# Reading a Minibinder Against the Abrin-c Lectin Domain

Our target is the ricin B-type lectin domain of abrin-c, from Abrus precatorius.

Target: TSPFVTSISGYSDLCMQAQGSNVWLADCDNNKKEQQWALYTDGSIRSVQNTNNCLTSKDHKQGSPIVLMACSNGWASQRWLFKNDGSIYNLHDDMVMDVKRSDPSLKEIILHPYHGKPNQIWLTL

Starting binder: NELAKLSNKEIAAALRKAAKSGSDKDIQYAIDILFAKIGRPPNAFHTKRLAEQFKKDPKLLEELVDVVKKAKDESELINGLQRLMRKILRQ

Predicted structure:
Amino acid sequence: TSPFVTSISGYSDLCMQAQGSNVWLADCDNNKKEQQWALYTDGSIRSVQNTNNCLTSKDHKQGSPIVLMACSNGWASQRWLFKNDGSIYNLHDDMVMDVKRSDPSLKEIILHPYHGKPNQIWLTL
Amino acid sequence: NELAKLSNKEIAAALRKAAKSGSDKDIQYAIDILFAKIGRPPNAFHTKRLAEQFKKDPKLLEELVDVVKKAKDESELINGLQRLMRKILRQ
Repeated sequence: TSPFVTSISGYSDLCMQAQGSNVWLADCDNNKKEQQWALYTDGSIRSVQNTNNCLTSKDHKQGSPIVLMACSNGWASQRWLFKNDGSIYNLHDDMVMDVKRSDPSLKEIILHPYHGKPNQIWLTL
Repeated sequence: NELAKLSNKEIAAALRKAAKSGSDKDIQYAIDILFAKIGRPPNAFHTKRLAEQFKKDPKLLEELVDVVKKAKDESELINGLQRLMRKILRQ
């Protein structure tokens, strides 16, 4: 079946947007392909602009940025679970996507241990 | 999806009914319509949190009615519903 395509809304009602290999939050706009993400059954989250670009926790460390890298089968750094607590969770790293310091102007979405504050809550609408 | 085919008048009526009754059944039906209309499958996080907020503050359903009534076209309707639903979910 086809992957599910959605926007991903985060802190301050901003939407996850691809900018080359970088990812950050910008004003939500349903007409921007940069804000359209394909959720594959293998757990990868891919840019609709280029479905070989996967959201990746490259460095496996707290505070490291989430980036777009070429998709690789079986690469645990590219496997994400949308949990019922609103987090986007990486099982391998046991950490979640987090808006750095709750400050979208830093343009950093990072890997961080779960705490459940609003900068770790993501909506697919 | 049959719910996605409901007219704006039918959507508004379902939202108002949920606001009036406050019943779990009517609230869940309203939530199902909202997700069908915006073209997104619900998840447990979204469904639970919307239901909690609608029970706590039925005026939120009336605000959604206003979005439905004021939308000039389908795009404006979907964008307006999405924005307000995100606002409600983040309260």

## The site and the starting contacts

The binder is a 91-residue helical minibinder. It faces target strands holding F4 to S7, S9, G10, D13 and L123 to L125, plus loops with C28 to N31 and Q36. So the surface offers greasy patches (F4, L123, L125), many polar groups and one acid, D13, at its edge.

How does the starting binder meet it? F35, M85 and L89 pack on L125, and L89 also reaches L123. R40, in a loop, bonds to T6 and S7, while N79 and Q82 bond to N30. R86 forms a salt bridge with D13, and R90 bonds around S9 and G10.

Nothing here was measured in a laboratory: the structures are computed, and each effect is called from a structure prediction model's own confidence in the interface.

## Helix 2, the loop and helix 3

Problem: Take F35Y + G39L + I78M, on helix 2, the following loop and helix 5. Does this variant bind more tightly or more loosely than the parent?

Solution: Much more loosely, by prediction. The parent's F35 packs on L125, G39 only brushes F4, and I78 has no steady contact. In the variant the model cannot settle on a placement, so no new contacts can be read, and the three mutations cannot be told apart. The parent stays.

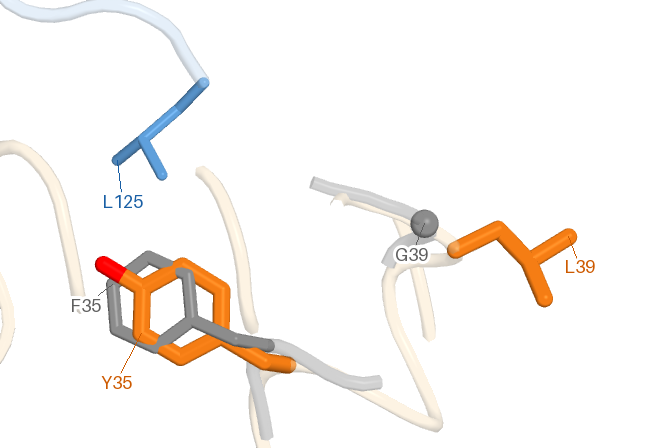
F35Y and G39L near target L125, with the old side chains gray, the new ones orange and the target's residues blue. Each close-up shows one of several predicted models, with close polar atoms joined by dashes; the discussion ignores those that don't recur across predictions.

Problem: What does N43D + H46N, in the loop and on helix 3, do to binding?

Solution: It is predicted to strengthen binding greatly, and the variant becomes the parent. H46 bonds to the backbone of T124 and packs on L125; N46 keeps the bond and gives up the packing. D43 grazes F4 where N43 grazed T124. Elsewhere, S75 now bonds to N31, I78 packs on N30, and N79 bonds to N30's backbone, while R40 loses its bonds to T6 and T124. Perhaps a smaller polar side chain suits position 46, but the pair came together.

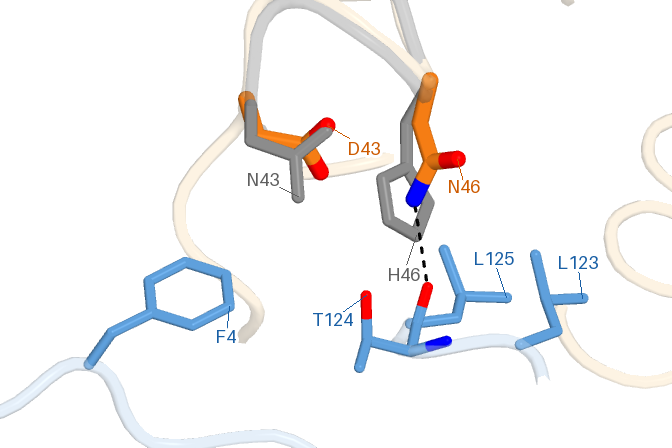
H46N and N43D near target F4, L123, T124 and L125, with the old binder laid onto the new pose.

## Helix 5 and the loop arginine

Problem: Classify R90H, near the end of helix 5: affinity-enhancing, affinity-reducing or neutral?

Solution: Strongly affinity-reducing, by prediction, so the parent stays. R90 bonds to S9 and to G10's backbone, packs on L123 and forms a salt bridge with D13. H90 keeps the bonds and the packing, but the salt bridge becomes mere packing. The likely reason is charge: histidine is mostly neutral near physiological pH, a poor partner for an acid.

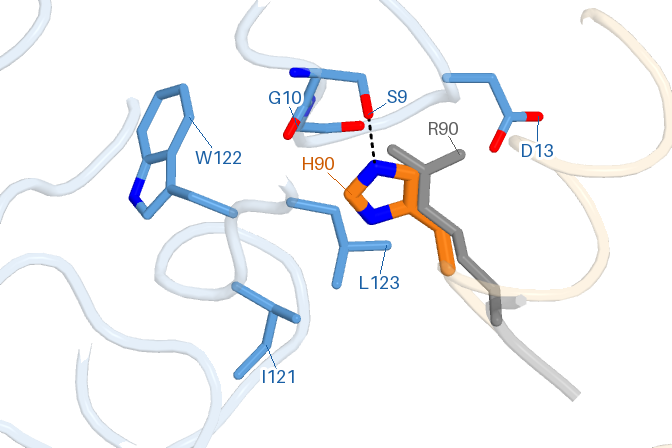
R90H near target S9, G10, D13, I121, W122 and L123.

Problem: We need a binder at least as good as the parent. Does I38L + I78R + Q82R, on helices 2 and 5, clear that bar?

Solution: No, it is predicted to fall far short, and the parent stays. I38 packs on L125, I78 packs on N30, and Q82 both packs on and bonds to N30. The variant has no reliable modelled placement, so those contacts have no readable replacements. Two added positive charges facing N30, which carries none, may be unhelpful, but the mutations are not separated.

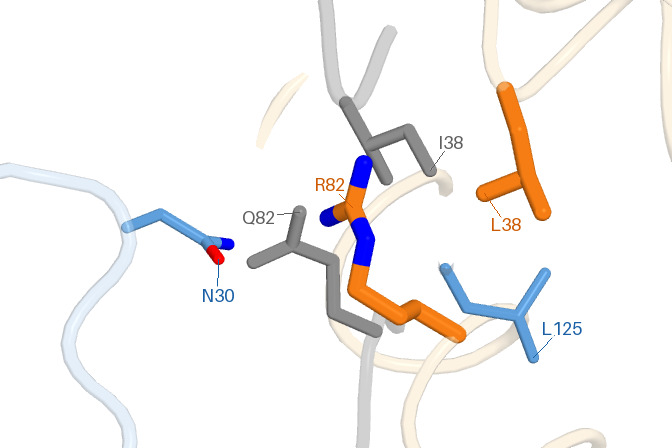
Q82R and I38L near target N30 and L125.

Problem: Now R40Q alone, in the loop between helices 2 and 3. Tighter or looser than the parent?

Solution: Far looser, the model expects; the parent stays. R40 bonds to N30 and to L125's backbone, and packs on L125. Q40 finds other partners: packing on F4, and bonds to T6 and T124's backbone. Yet R86 loses its salt bridge with D13 and I38 its packing on L125. Glutamine is shorter and uncharged, which probably makes it a poor stand-in here.

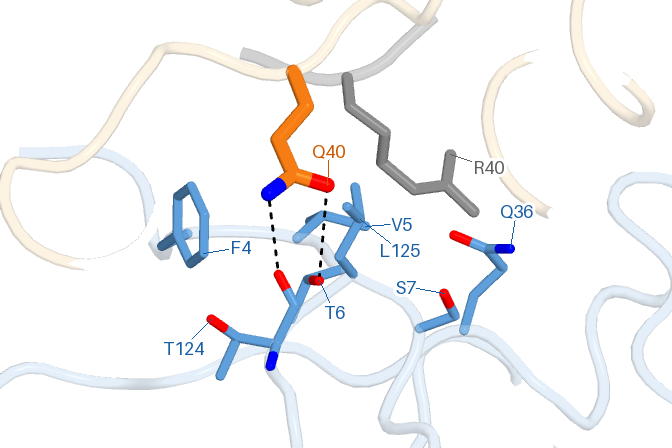
R40Q near target F4, V5, T6, S7, Q36, T124 and L125.

Problem: What does Q82A, midway along helix 5, do to binding?

Solution: It is predicted to strengthen binding, and the variant becomes the parent. Q82 bonds to and packs on N30, while A82 only grazes N30 and L125. In exchange, I38's backbone bonds to N30, R40 bonds to S7, and D43 packs on F4. A plausible reading is that the smaller side chain leaves room for these neighbors.

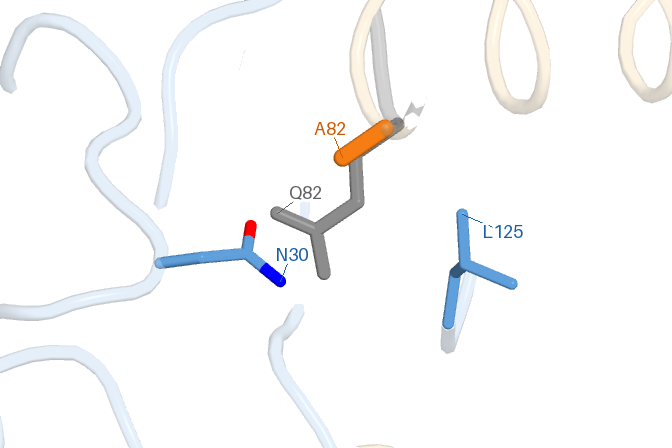
Q82A near target N30 and L125.

## Helix 2 again, the outer faces and the loop by F4

Problem: Classify F35Y + Q53R, on helices 2 and 3: enhancing, reducing or neutral?

Solution: Neutral, by prediction, and the parent stays. Y35 packs on L125 just as F35 does, probably because both are aromatic. Position 53 has no steady target contact either way. L89 loses its packing on L125, at no evident cost.

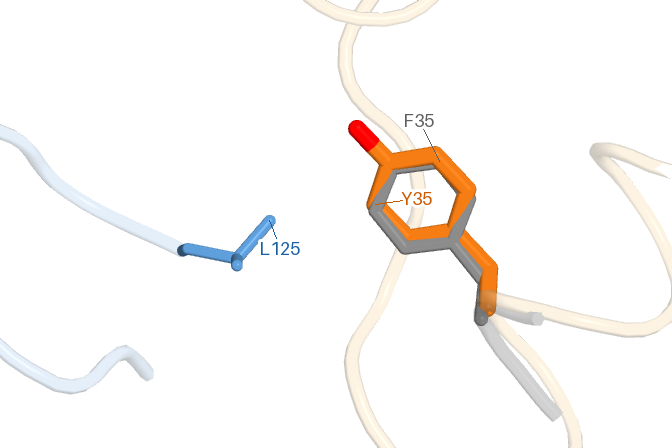
F35Y near target L125.

Problem: Does E76K, early in helix 5, give a binder at least as good as the parent?

Solution: Yes, it is predicted to match it, though the parent is kept. Neither E76 nor K76 has a steady target contact, so even a reversal of charge has little to act on.

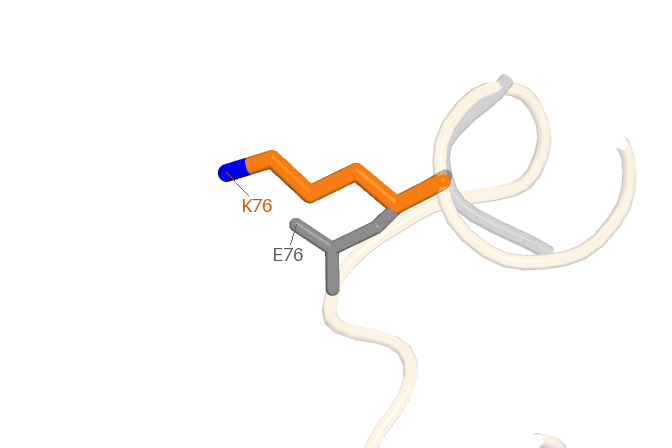
E76K, with no target residue close enough to be drawn.

Problem: Consider P41E + Q53R + I78V, in the loop and on helices 3 and 5. Tighter or looser?

Solution: Tighter, according to the model, and the variant becomes the parent. P41 packs on F4, whereas E41 only brushes it. V78 packs on N30 as I78 does, and position 53 stays out of contact. The contacts do not explain the gain, and the three mutations share the credit for now.

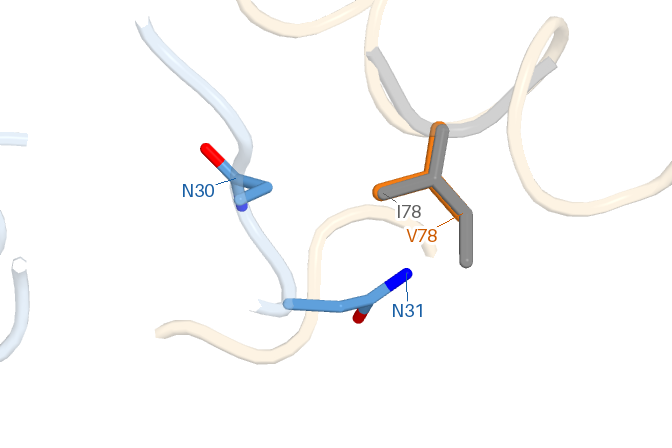
I78V near target N30 and N31.

## Helix 5 arginines, the loop and the outer helices

Problem: What does V78I + R86K, both on helix 5, do to binding?

Solution: It is predicted to weaken binding severely, so the parent stays. I78 packs on N30 as V78 does. R86 has a salt bridge with D13 and packs on C28 and L123; K86 packs on L123 and L125 instead, without the salt bridge. R40 also loses its bond to S7. Lysine keeps the charge but lacks arginine's broader head, a possible reason, though the two mutations came together.

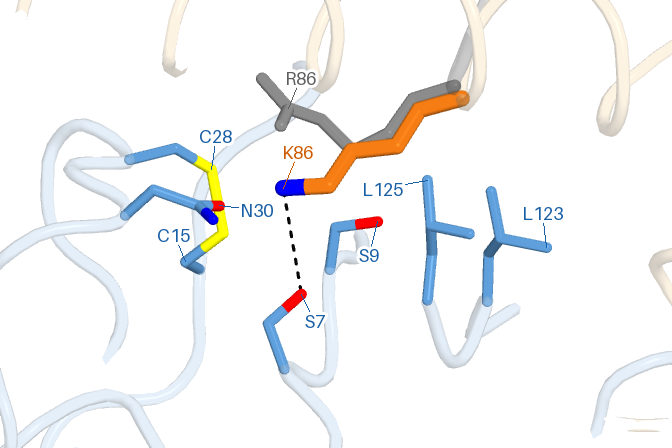
R86K near target S7, S9, C15, C28, N30, L123 and L125.

Problem: Classify F45Q, on helix 3. Enhancing, reducing or neutral?

Solution: Neutral, by prediction; the parent stays. F45 packed against the target in the starting design, but in the current parent it has no steady contact, and neither does Q45. Swapping greasy for polar therefore costs little here.

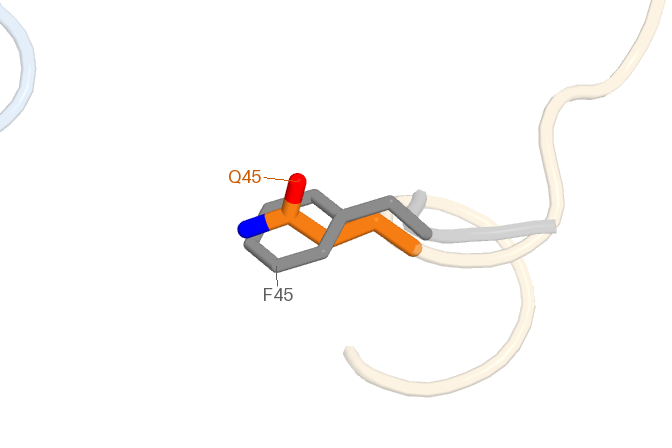
F45Q, with no target residue close enough to be drawn.

Problem: Does K20E + L60V + A82Q, on helices 1, 4 and 5, match the parent or better?

Solution: No, it is predicted to fall short, and the parent stays. Positions 20 and 60 have no steady target contact before or after. Q82 packs on N30, but I38's backbone loses its bond to N30, R40 its bond to S7, and N79 its bond to D29. The larger side chain may crowd its neighbors, though the other mutations could contribute.

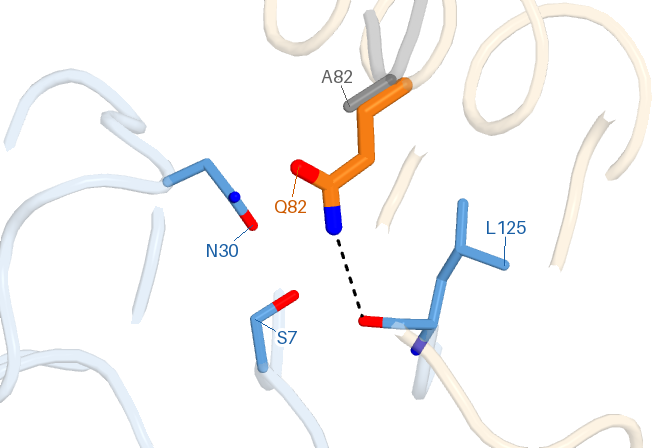
A82Q near target S7, N30 and L125.

Problem: E41P, in the loop, is tried alone. Tighter or looser than the parent?

Solution: Looser, the model predicts, and the parent stays. P41 packs on F4, which E41 barely meets, so the variant gains a contact and still loses ground. Contacts do not explain this, but the test does isolate a preference for glutamate over proline.

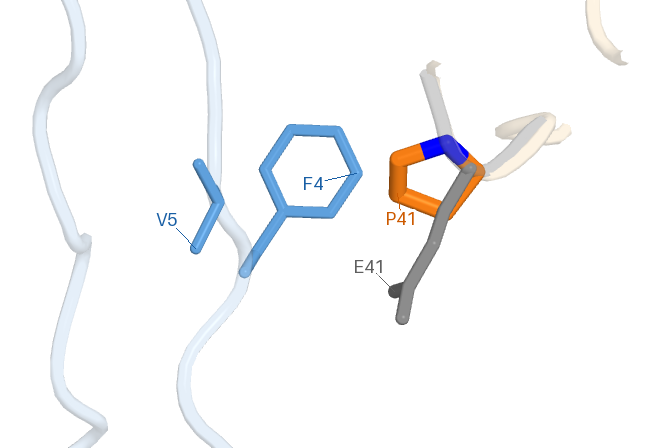
E41P near target F4 and V5.

Problem: What does R40Q + R86K + L89Y, in the loop and on helix 5, do to binding?

Solution: It is expected to weaken binding drastically; the parent stays. R40 bonds to S7 and L125's backbone and packs on L125, R86 pairs with D13, and L89 packs on L123 and L125. The variant yields no dependable pose, so blame cannot be divided.

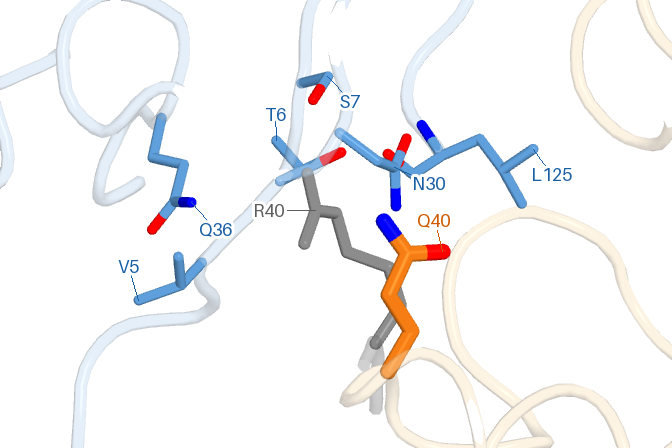
R40Q near target V5, T6, S7, N30, Q36 and L125, with the variant laid onto the earlier design's pose.

Problem: Classify R83K + R86A + R90H, all on helix 5.

Solution: Strongly affinity-reducing, by prediction, and the parent stays. R86 and R90 both form salt bridges with D13, while R83 only grazes it. Alanine has no charge and histidine little, so D13 probably loses its partners, but the model offers no trustworthy pose to confirm it.

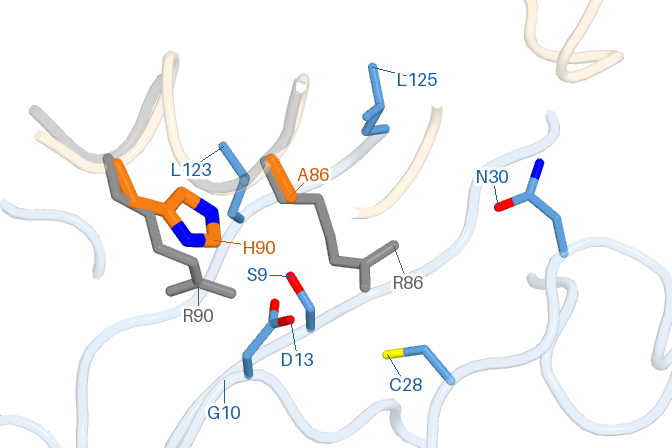
R90H and R86A near target S9, G10, D13, C28, N30, L123 and L125, with the variant laid onto the earlier design's pose.

Problem: Is S75P + R83K + R90T, again on helix 5, at least as good as the parent?

Solution: No, it is predicted to fall far short; the parent stays. P75 and K83 graze N31 and D13 just as S75 and R83 do. T90 only brushes L123, losing R90's bond to S9 and salt bridge with D13, and R40 loses its bond to S7. Threonine is short and uncharged, a likely factor among three mutations.

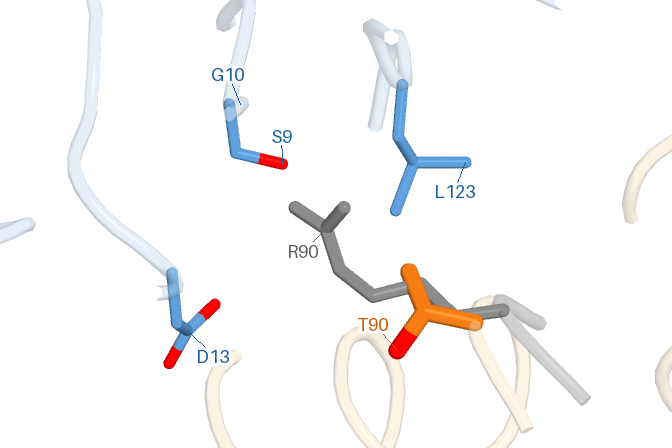
R90T near target S9, G10, D13 and L123.

Problem: Last, R40H + N46F + R90A, in the loop and on helices 3 and 5. Tighter or looser?

Solution: Far looser, by prediction, so the parent stands. At stake are R40's bonds to S7 and L125's backbone, N46's bond to T124's backbone, and R90's contacts with S9, D13 and L123. Phenylalanine and alanine side chains cannot hydrogen bond, which may contribute, but the pose is unresolved and the mutations are inseparable.

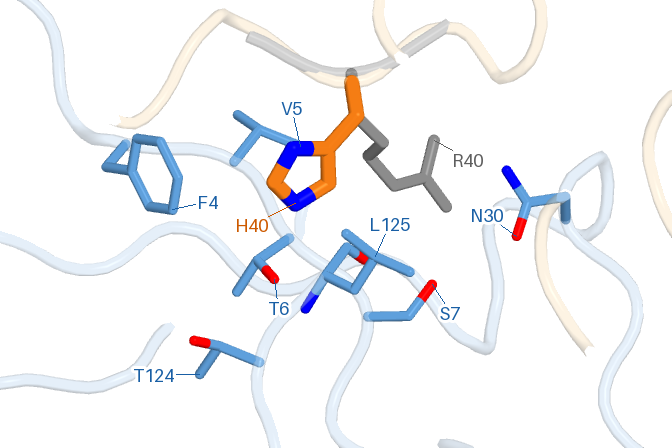
R40H near target F4, V5, T6, S7, N30, T124 and L125, with the variant laid onto the earlier design's pose.

## What this target wants from a binder

The best design overall is the parent left standing, which carries P41E + N43D + H46N + Q53R + I78V + Q82A relative to the start. It is predicted to bind far better than the starting design.

Final binder: NELAKLSNKEIAAALRKAAKSGSDKDIQYAIDILFAKIGREPDAFNTKRLAERFKKDPKLLEELVDVVKKAKDESELVNGLARLMRKILRQ

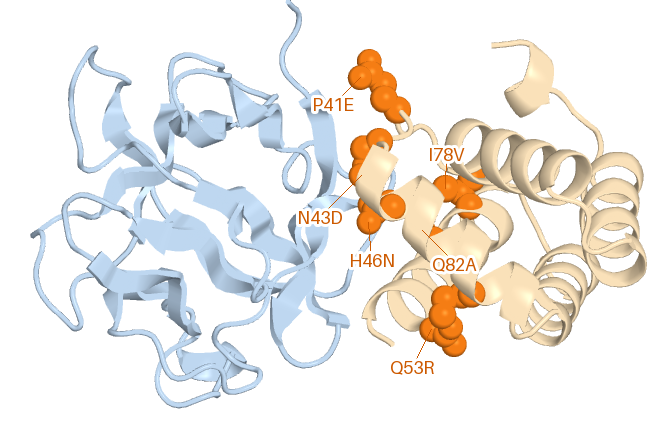
The whole final complex, with the target pale blue, the binder pale orange and the side chains that differ from the start shown as orange spheres.

What do the predictions favor? First, arginine at 40 and 90. R40Q and R90H each fail badly alone, and every other replacement there sits in a failing group. Arginine at 86 looks important too, since it pairs with D13, but K86 and A86 were tried only alongside other mutations.

Second, a small side chain at 82. Alanine beats glutamine in a direct test, so a lost bond to N30 can be worth accepting when neighbors gain contacts.

Third, greasy side chains over L123 and L125: I38, M85 and L89 serve here, though none is tested alone. Position 35 appears to accept either phenylalanine or tyrosine. At 78, valine and isoleucine both pack on N30.

Fourth, asparagine at 46, bonding to T124's backbone, and aspartate at 43; their benefit was seen only as a pair. Glutamate is favored over proline at 41, for reasons the contacts do not show.

What should we avoid? Trading away the arginines that face D13 and S7, adding bulk at 82, and judging a mutation by its own contacts alone. Positions such as 45 and 76, out of steady contact in the later designs, seem freer to change.